Mutating a minibinder against the KH domain of ribosomal protein uS3

The target was the KH type-2 domain of small ribosomal subunit protein uS3 from Gluconobacter oxydans.

Target sequence: LRAFLRRKLSGAGVSRVVIERPAKKPRVTIYAARPGVVIGKKGQDIDALRKELSRMAKTDVALNIVEIR

Starting minibinder: SAEEERAALEAEIEEVLVKRLKAVARANGGPITTRELLGVVIAIQLALLRKAPASVTRVELDVPRVLRRAYEELEEEEEAQ

Backbone model:
């Protein structure tokens, strides 16, 4: 078998992504076993993700991470 | 009903995502990175939710299932070539 078939499917261990649309601003919640991988050094990676998503959605996007085991 | 509309939307999101994630993996010639995964997953969920009936206010996605399905389908297609 190829090594990537035996490995974990993602580095952060993301399990679930939930999006809710309260009145104005979509709220995105990422459930991850290793949230540091998503957050990045000093929050650089999650901030870059938020900005990219806000640009594509043409509205501010709330982005939250919940650690799971 | 709103529950039926949500379920239909979640199914559509999964189908679109499997196709997109296969394309990303194919372009990489290997694993999808965490950043690529999150960008694609969230963008597609947002885009389809935006078009959905107003009664649908929430969607959720089982990421391991969609990712595993994408890798398995791509591998099957490559072996059948």
């Amino acid at each position: 078998l190829r090594a990537f078939l035996r490995r974990k499917l993602s580095g952060a261990g993301v399990s679930r992504v939930v999006i809710e649309r309260p009145a104005k601003k979509p709220r995105v919640t990422i459930y991850a076993a290793r949230p540091g991988v998503v957050i990045g050094k000093k929050g650089q990676d999650i901030d870059a993700l938020r900005k990219e998503l806000s640009r594509m959605a043409k509205t501010d996007v709330a982005l939250n991470i919940v650690e799971i085991r | 009903s709103a529950e039926e509309e949500r379920a239909a939307l979640e199914a559509e999101i999964e189908e679109v995502l499997v196709k997109r994630l296969k394309a990303v993996a194919r372009a990489n010639g290997g694993p999808i990175t965490t950043r690529e995964l999150l960008g694609v997953v969230i963008a597609i969920q947002l885009a389809l939710l935006r078009k959905a009936p107003a009664s649908v206010t929430r969607v959720e996605l089982d990421v391991p299932r969609v990712l595993r399905r994408a890798y398995e389908e791509l591998e099957e297609e490559e072996e059948a070539q």

Every structure and binding effect described here was predicted by computation, not measured.

Step 1. The starting design, as the current lead, received G39F, R50V, A52L and E75D. Binder A52 had a backbone hydrogen bond with target R21, while G39, R50 and E75 only grazed the target. Predicted affinity was essentially unchanged, and the lead stayed. From the binder's second helix, F39 reached target L49, E52 and L53, but L52 lost the bond to R21, so gains and losses may have cancelled.

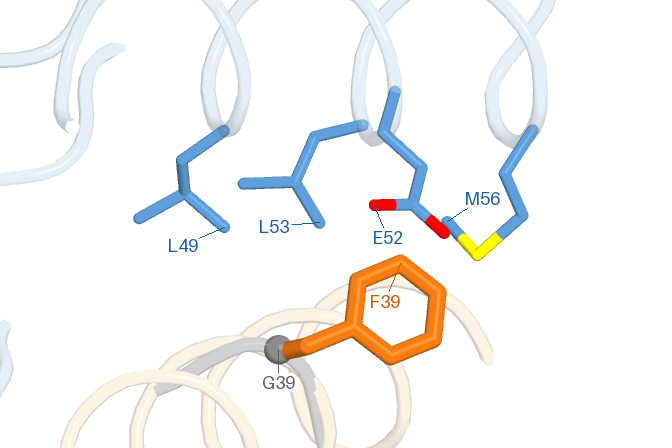
G39F near target L49, E52, L53 and M56, with the old side chain in gray, the new one in orange and target residues in blue. In every panel, a dashed line is a polar contact in that particular model; the description keeps to bonds found in a majority of the models.

Step 2. Next came L38R, A54E, R58S and Y71F. Binder L38, in the second helix, nestled among target V14, I30, V38 and L49, and R58 formed a salt bridge with target E20. A54 skimmed target R21, and Y71 met target L9. The predicted effect was strongly negative, and no reliable complex emerged. Burying an arginine's charge among hydrophobic side chains was the likeliest cause.

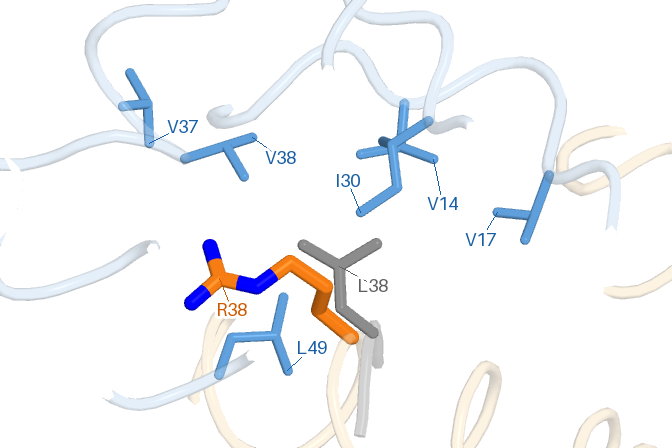
L38R with target V14, I30, V38 and L49.

Step 3. This step combined L38Y, I42E, A43I and R68D. One helical turn from L38, binder I42 lay against target V28, I30 and L53, whereas A43 and R68 made only glancing contacts. The mutations were predicted to weaken binding greatly, and the binder could not be placed with confidence. A bulky tyrosine and a charged glutamate were probably both poor matches for this greasy surface.

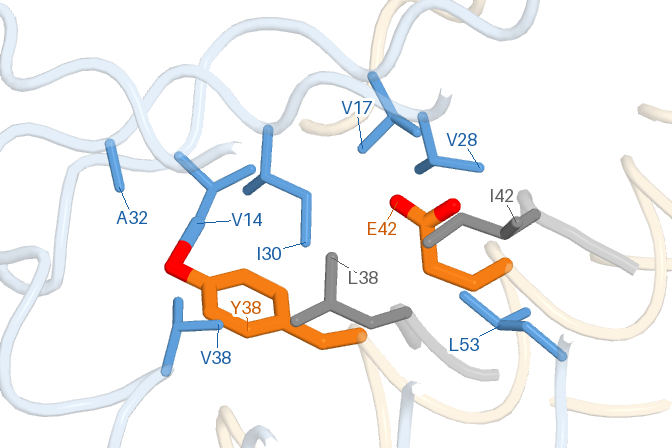
I42E and L38Y with target V14, V28, I30, V38 and L53.

Step 4. R35L, A43I, R58A and L67F followed. Binder R35 and R58 formed salt bridges with target E52 and E20, respectively. A43 brushed target L53 and M56, and L67 rested on target L9. Predicted affinity was lower. I43 made fuller contact with L53 and M56, and F67 kept L9, but both salt bridges vanished and binder L38 and V41 lost target V14 and V17. The added nonpolar contact apparently could not compensate.

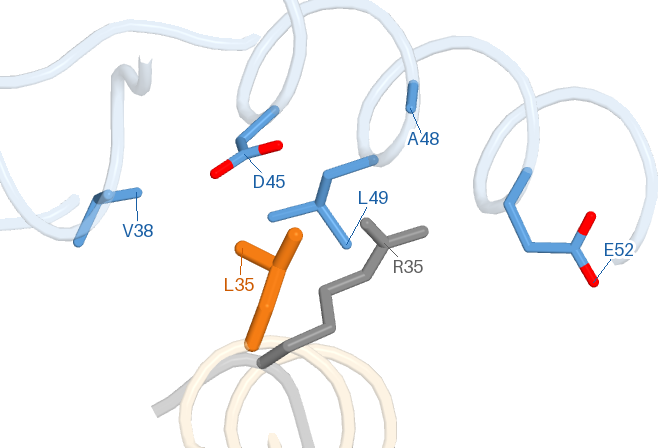
R35L with target D45, L49 and E52.

Step 5. The mutations here were Q45I, R50K, T57D and E75D. Binder Q45 hydrogen-bonded to the backbone of target V17 and touched I19. T57, in the loop before the binder's strand, paired its backbone with target R21, while R50 and E75 were peripheral. The modelled interaction got weaker. D57 kept the backbone pairing, and I45 kept I19 but lost the hydrogen bond. The contacts alone did not establish which change was responsible.

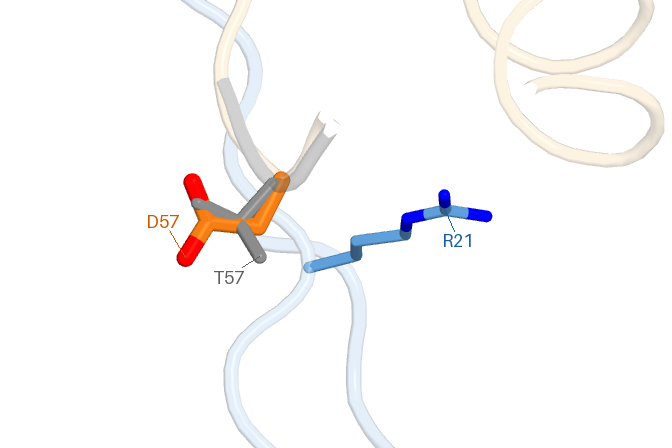
T57D beside target R21.

Step 6. The lead then received R35K, L37N, I42M and V56Y. Binder R35 paired with target E52, L37 grazed target S10, I42 filled the patch around target I30, and V56 had a backbone hydrogen bond with target R21. The set was computed to be highly unfavorable, leaving no trustworthy structure to inspect. Flexible methionine may have fitted less snugly than isoleucine, though the other mutations could also have been responsible.

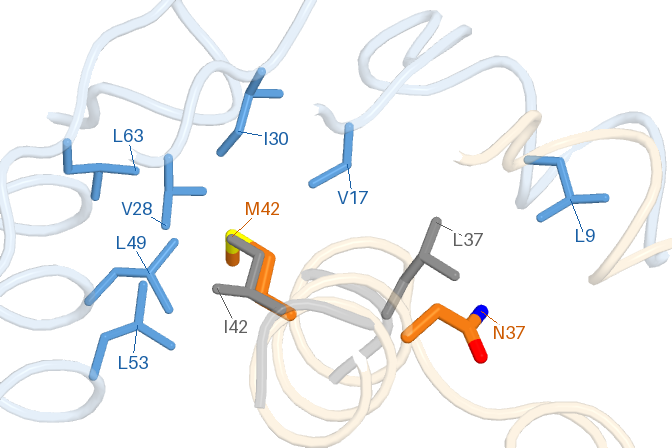
I42M and L37N with target L9, V28, I30 and L53.

Step 7. R35T came with R50K, Y71F and E75D. Binder R35 touched target L49 besides pairing with E52, Y71 in the third helix leaned on target L9, and R50 and E75 hardly engaged. The predicted effect was negative. T35 hydrogen-bonded to the backbone of target V38, F71 moved to target R2, L5 and R6, and D75 paired with R2. However, binder L38 lost target I30 and L49, and V41 lost target V17, suggesting that new edge contacts came at the expense of the center.

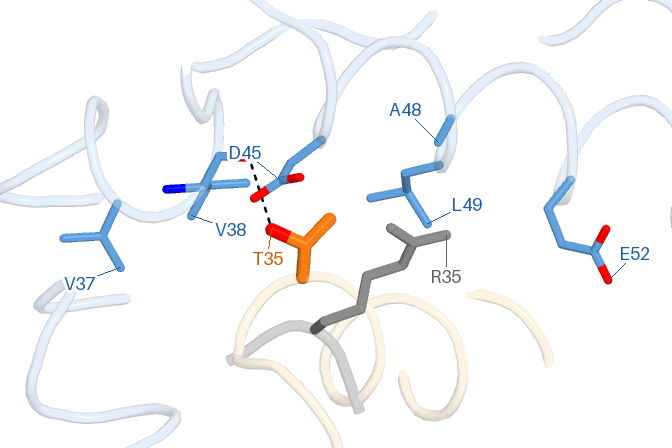
R35T with target V38, D45, L49 and E52.

Step 8. This step introduced L38F, V59A, L61Q and E75A. Binder L38 occupied its hydrophobic pocket, the strand residues V59 and L61 made backbone hydrogen bonds with target I19 and V17, and E75 skimmed target L5. Predicted affinity was much lower. The strand bonds survived, but F38 held only target V14 and V38, losing I30 and L49. The ring probably fitted badly, and the strand mutations may have loosened the binder's own core.

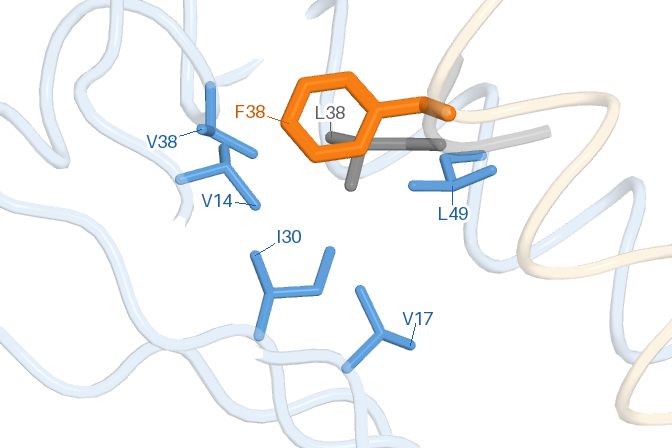
L38F with target V14, I30, V38 and L49.

Step 9. G39L, Q45A, T57D and Y71F were made together. Binder G39 scarcely reached target L49 and L53, Q45 bonded to the backbone of target V17, T57 paired with target R21, and Y71 touched target L9. The combination was predicted to strengthen binding, and it became the current lead. L39 covered target L49, E52 and L53, D57 kept its backbone pairing, and F71 shifted to target L1. Both the Q45 hydrogen bond and the R35 salt bridge were lost, so neither appeared essential. Leucine's added hydrophobic contact plausibly helped, although phenylalanine had reached the same residues in step 1 without a net gain.

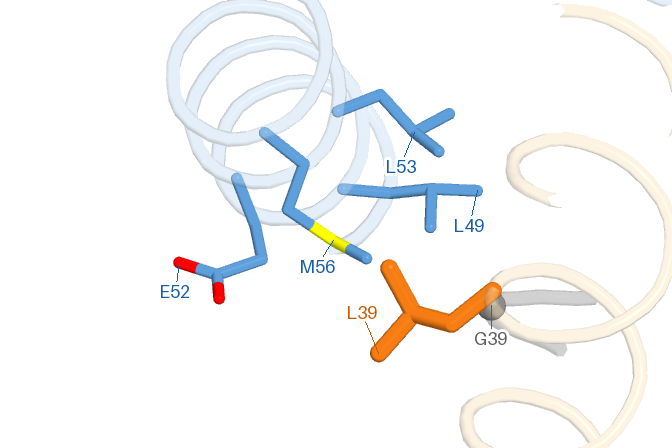
G39L with target L49, E52, L53 and M56.

Step 10. The new lead received P31V, A45E, L67A and F71W. Binder A45 touched target I19 and F71 touched target L1, while P31 grazed target R7 and L67 had no lasting contact. The modelled interaction got far weaker. E45 lay against target V17 and I19, and W71 only brushed target R6. Placing a carboxylate against nonpolar side chains was probably costly.

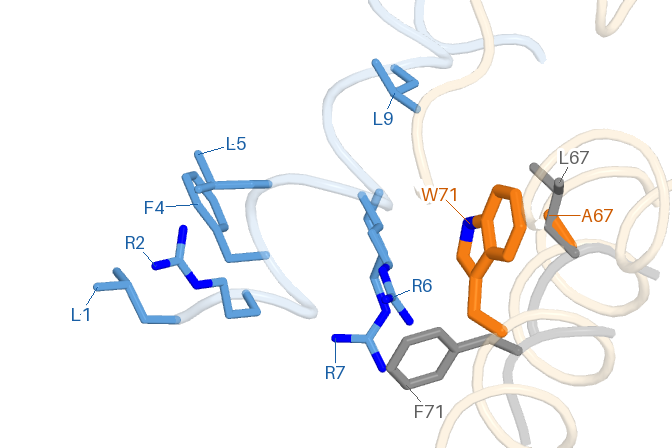
F71W and L67A with target L1, F4, R6 and L9.

Step 11. Next were A43G, L49Q, P64T and L67Q. Binder L49 touched target I19 and R21, with a backbone hydrogen bond to the latter, and P64 rested on target S15. A43 and L67 contributed little contact. Predicted affinity was higher, and all four mutations were carried forward. Q49 kept R21 but gave up I19, T64 gained a backbone hydrogen bond with S15, and binder V63 regained contact with target R16. Unlike proline, threonine has a backbone NH to donate, which may have extended the pairing along the target's strand.

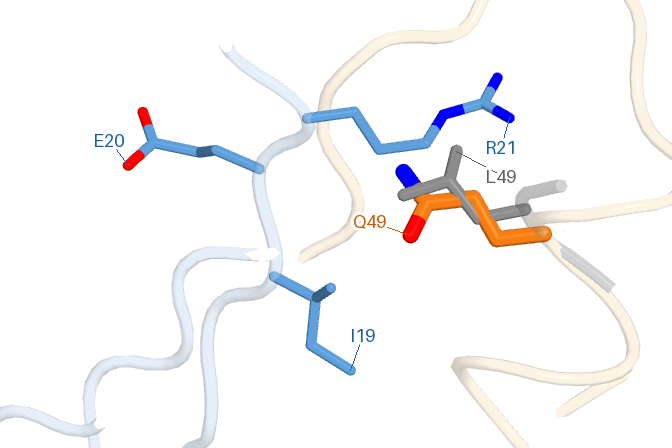
L49Q with target I19, E20 and R21.

Step 12. T34I, L38M, L39Y and D57W followed. Binder T34 touched target V37, L38 and L39 covered the hydrophobic surface around target L49, and D57 paired with target R21. The predicted effect was sharply negative. I34 moved to target A12, M38 lost target V38, and Y39 lost target L53. W57 added contact with target E20, but that apparently did not offset a poorer fit along the helix.

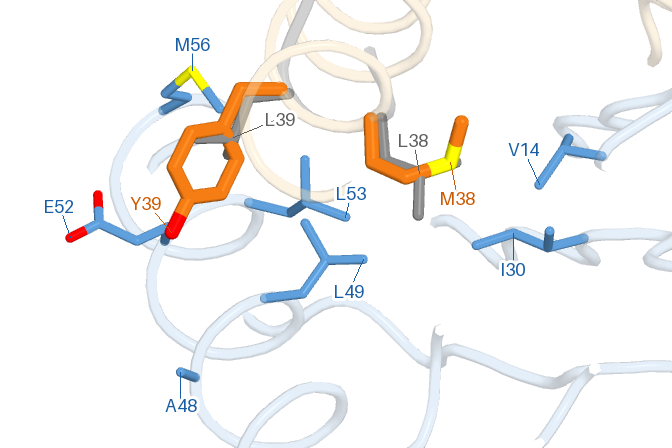
L38M and L39Y with target V14, I30, L49, E52 and L53.

Step 13. This step joined L38F, V41A, L46I and E60R. Binder L38 sat in its pocket, V41 met target V17, L46 met target I19 and P26, and E60 formed a salt bridge with target R16. These changes were computed to be very unfavorable, and no dependable binding arrangement was found. The helix's contact face had been reshaped, and R60 would presumably have repelled R16.

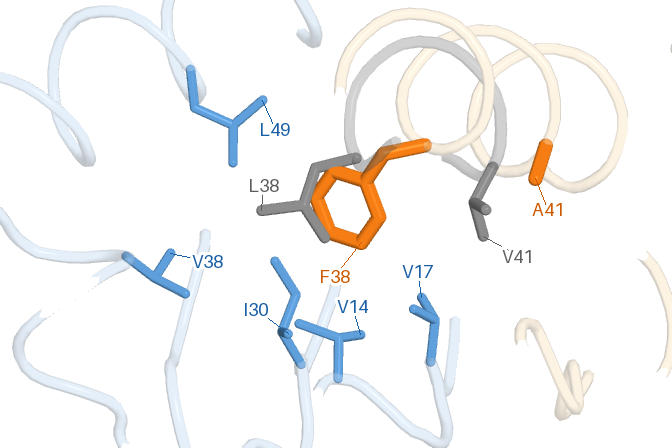
L38F and V41A with target V14, V17, I30, V38 and L49.

Step 14. The lead received L38A, P53D, R58K and E60D. Binder L38 filled the pocket, P53 had a backbone hydrogen bond with target R21, and R58 and E60 paired with target E20 and R16. Predicted affinity was far lower. A38 merely grazed target L49, and D53 lost its bond. D60 kept its salt bridge, but K58 did not, despite retaining the charge. The emptied pocket was probably a major cost.

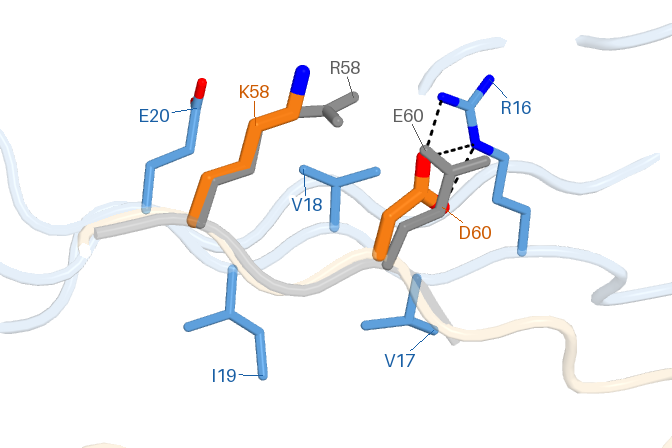
R58K and E60D with target R16, V18 and E20.

Step 15. R58T, T64E, Q67I and F71L came next. Binder R58 lay across target V18 and paired with E20, T64 bonded to target S15, Q67 skimmed target V14, and F71 by then rested on target F4. They were predicted to weaken binding. E64 and L71 kept their partners, whereas T58 lost both V18 and the salt bridge. As in steps 4 and 14, arginine's combination of reach and charge seemed hard to replace.

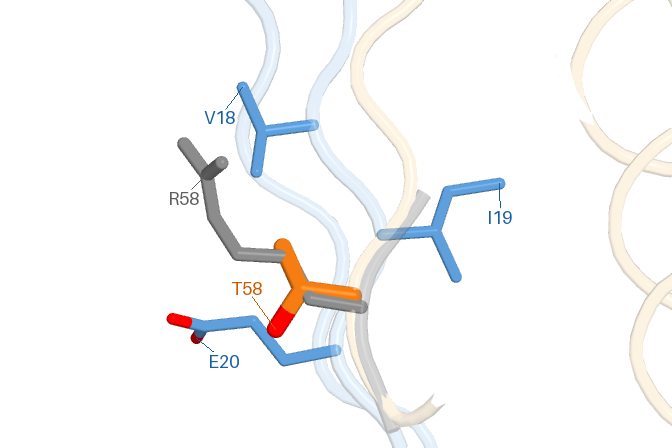
R58T with target V18, I19 and E20.

Step 16. This step combined L46K, Q49L, A52V and V56A. Binder L46 lay against target I19 and P26, Q49 and V56 had backbone hydrogen bonds with target R21, and A52 only brushed it. The modelled interaction got much weaker. L49 regained I19, and V52 bonded to R21 as A56 let go. K46 made only faint contact, and binder L39 lost target L53. Lysine was probably ill suited to this nonpolar site.

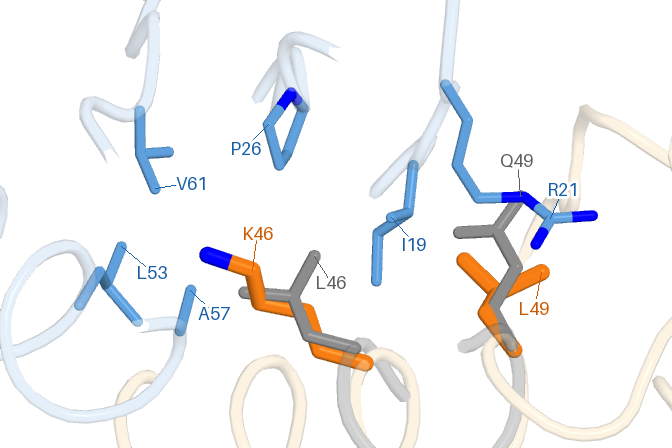
L46K and Q49L with target I19, R21, P26 and L53.

Step 17. Q49L, D57T, T64P and F71Y each restored a starting residue. Binder Q49 and D57 bonded to target R21, T64 bonded to target S15, and F71 touched target F4. The predicted effect was roughly neutral, and the lead stayed. The R21 bonds persisted and L49 regained target I19, while P64 lost the hydrogen bond and Y71 had no stable contact. The earlier gains may therefore have owed more to the retained L39, G43, A45 and Q67 than to the T64 bond, though none was tested alone.

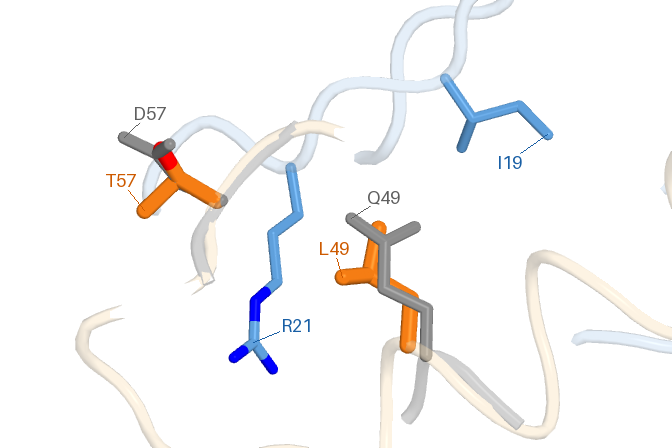
Q49L and D57T with target I19 and R21.

The best design came from step 11. It carried G39L, A43G, Q45A, L49Q, T57D, P64T, L67Q and Y71F, and its predicted affinity was higher than that of the start, with a confidently modelled interface.

Final sequence: SAEEERAALEAEIEEVLVKRLKAVARANGGPITTRELLLVVIGIALALQRKAPASVDRVELDVTRVQRRAFEELEEEEEAQ

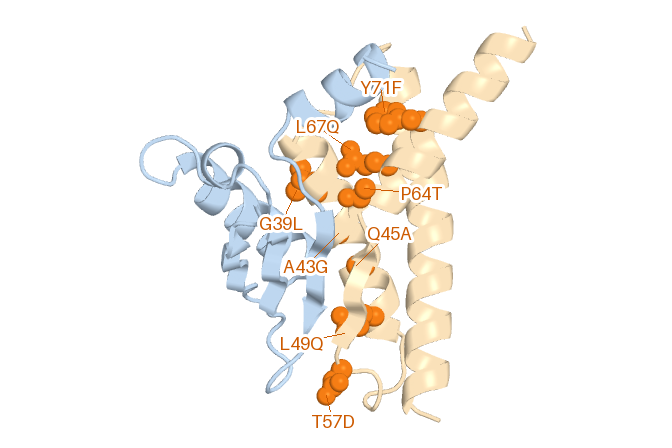
The final complex, with the target in pale blue, the binder in pale orange and side chains that differ from the start as orange spheres.

Because mutations always came in groups, lessons about single positions remain inferences. The predictions favored a binder helix with medium-sized aliphatic side chains: L38 in the pocket of target V14, I30, V38 and L49, L39 over target L49 and L53, V41 on target V17, I42 on target V28, I30 and L53, and L46 on target I19 and P26. Every set that replaced L38, whether with a smaller, more flexible, aromatic or charged residue, was computed to be highly unfavorable.

The predictions also favored backbone pairing between binder positions 57, 59, 61 and 63 and target R21, I19, V17 and S15, supported by binder R58 opposite target E20 and binder E60 opposite target R16. Binder positions 49, 57, 64 and 71 appeared more tolerant. What they disfavored was charge at binder positions 38, 42, 45 and 46, shortening R58, reversing the charge of E60, and gaining edge contacts at the cost of the hydrophobic center.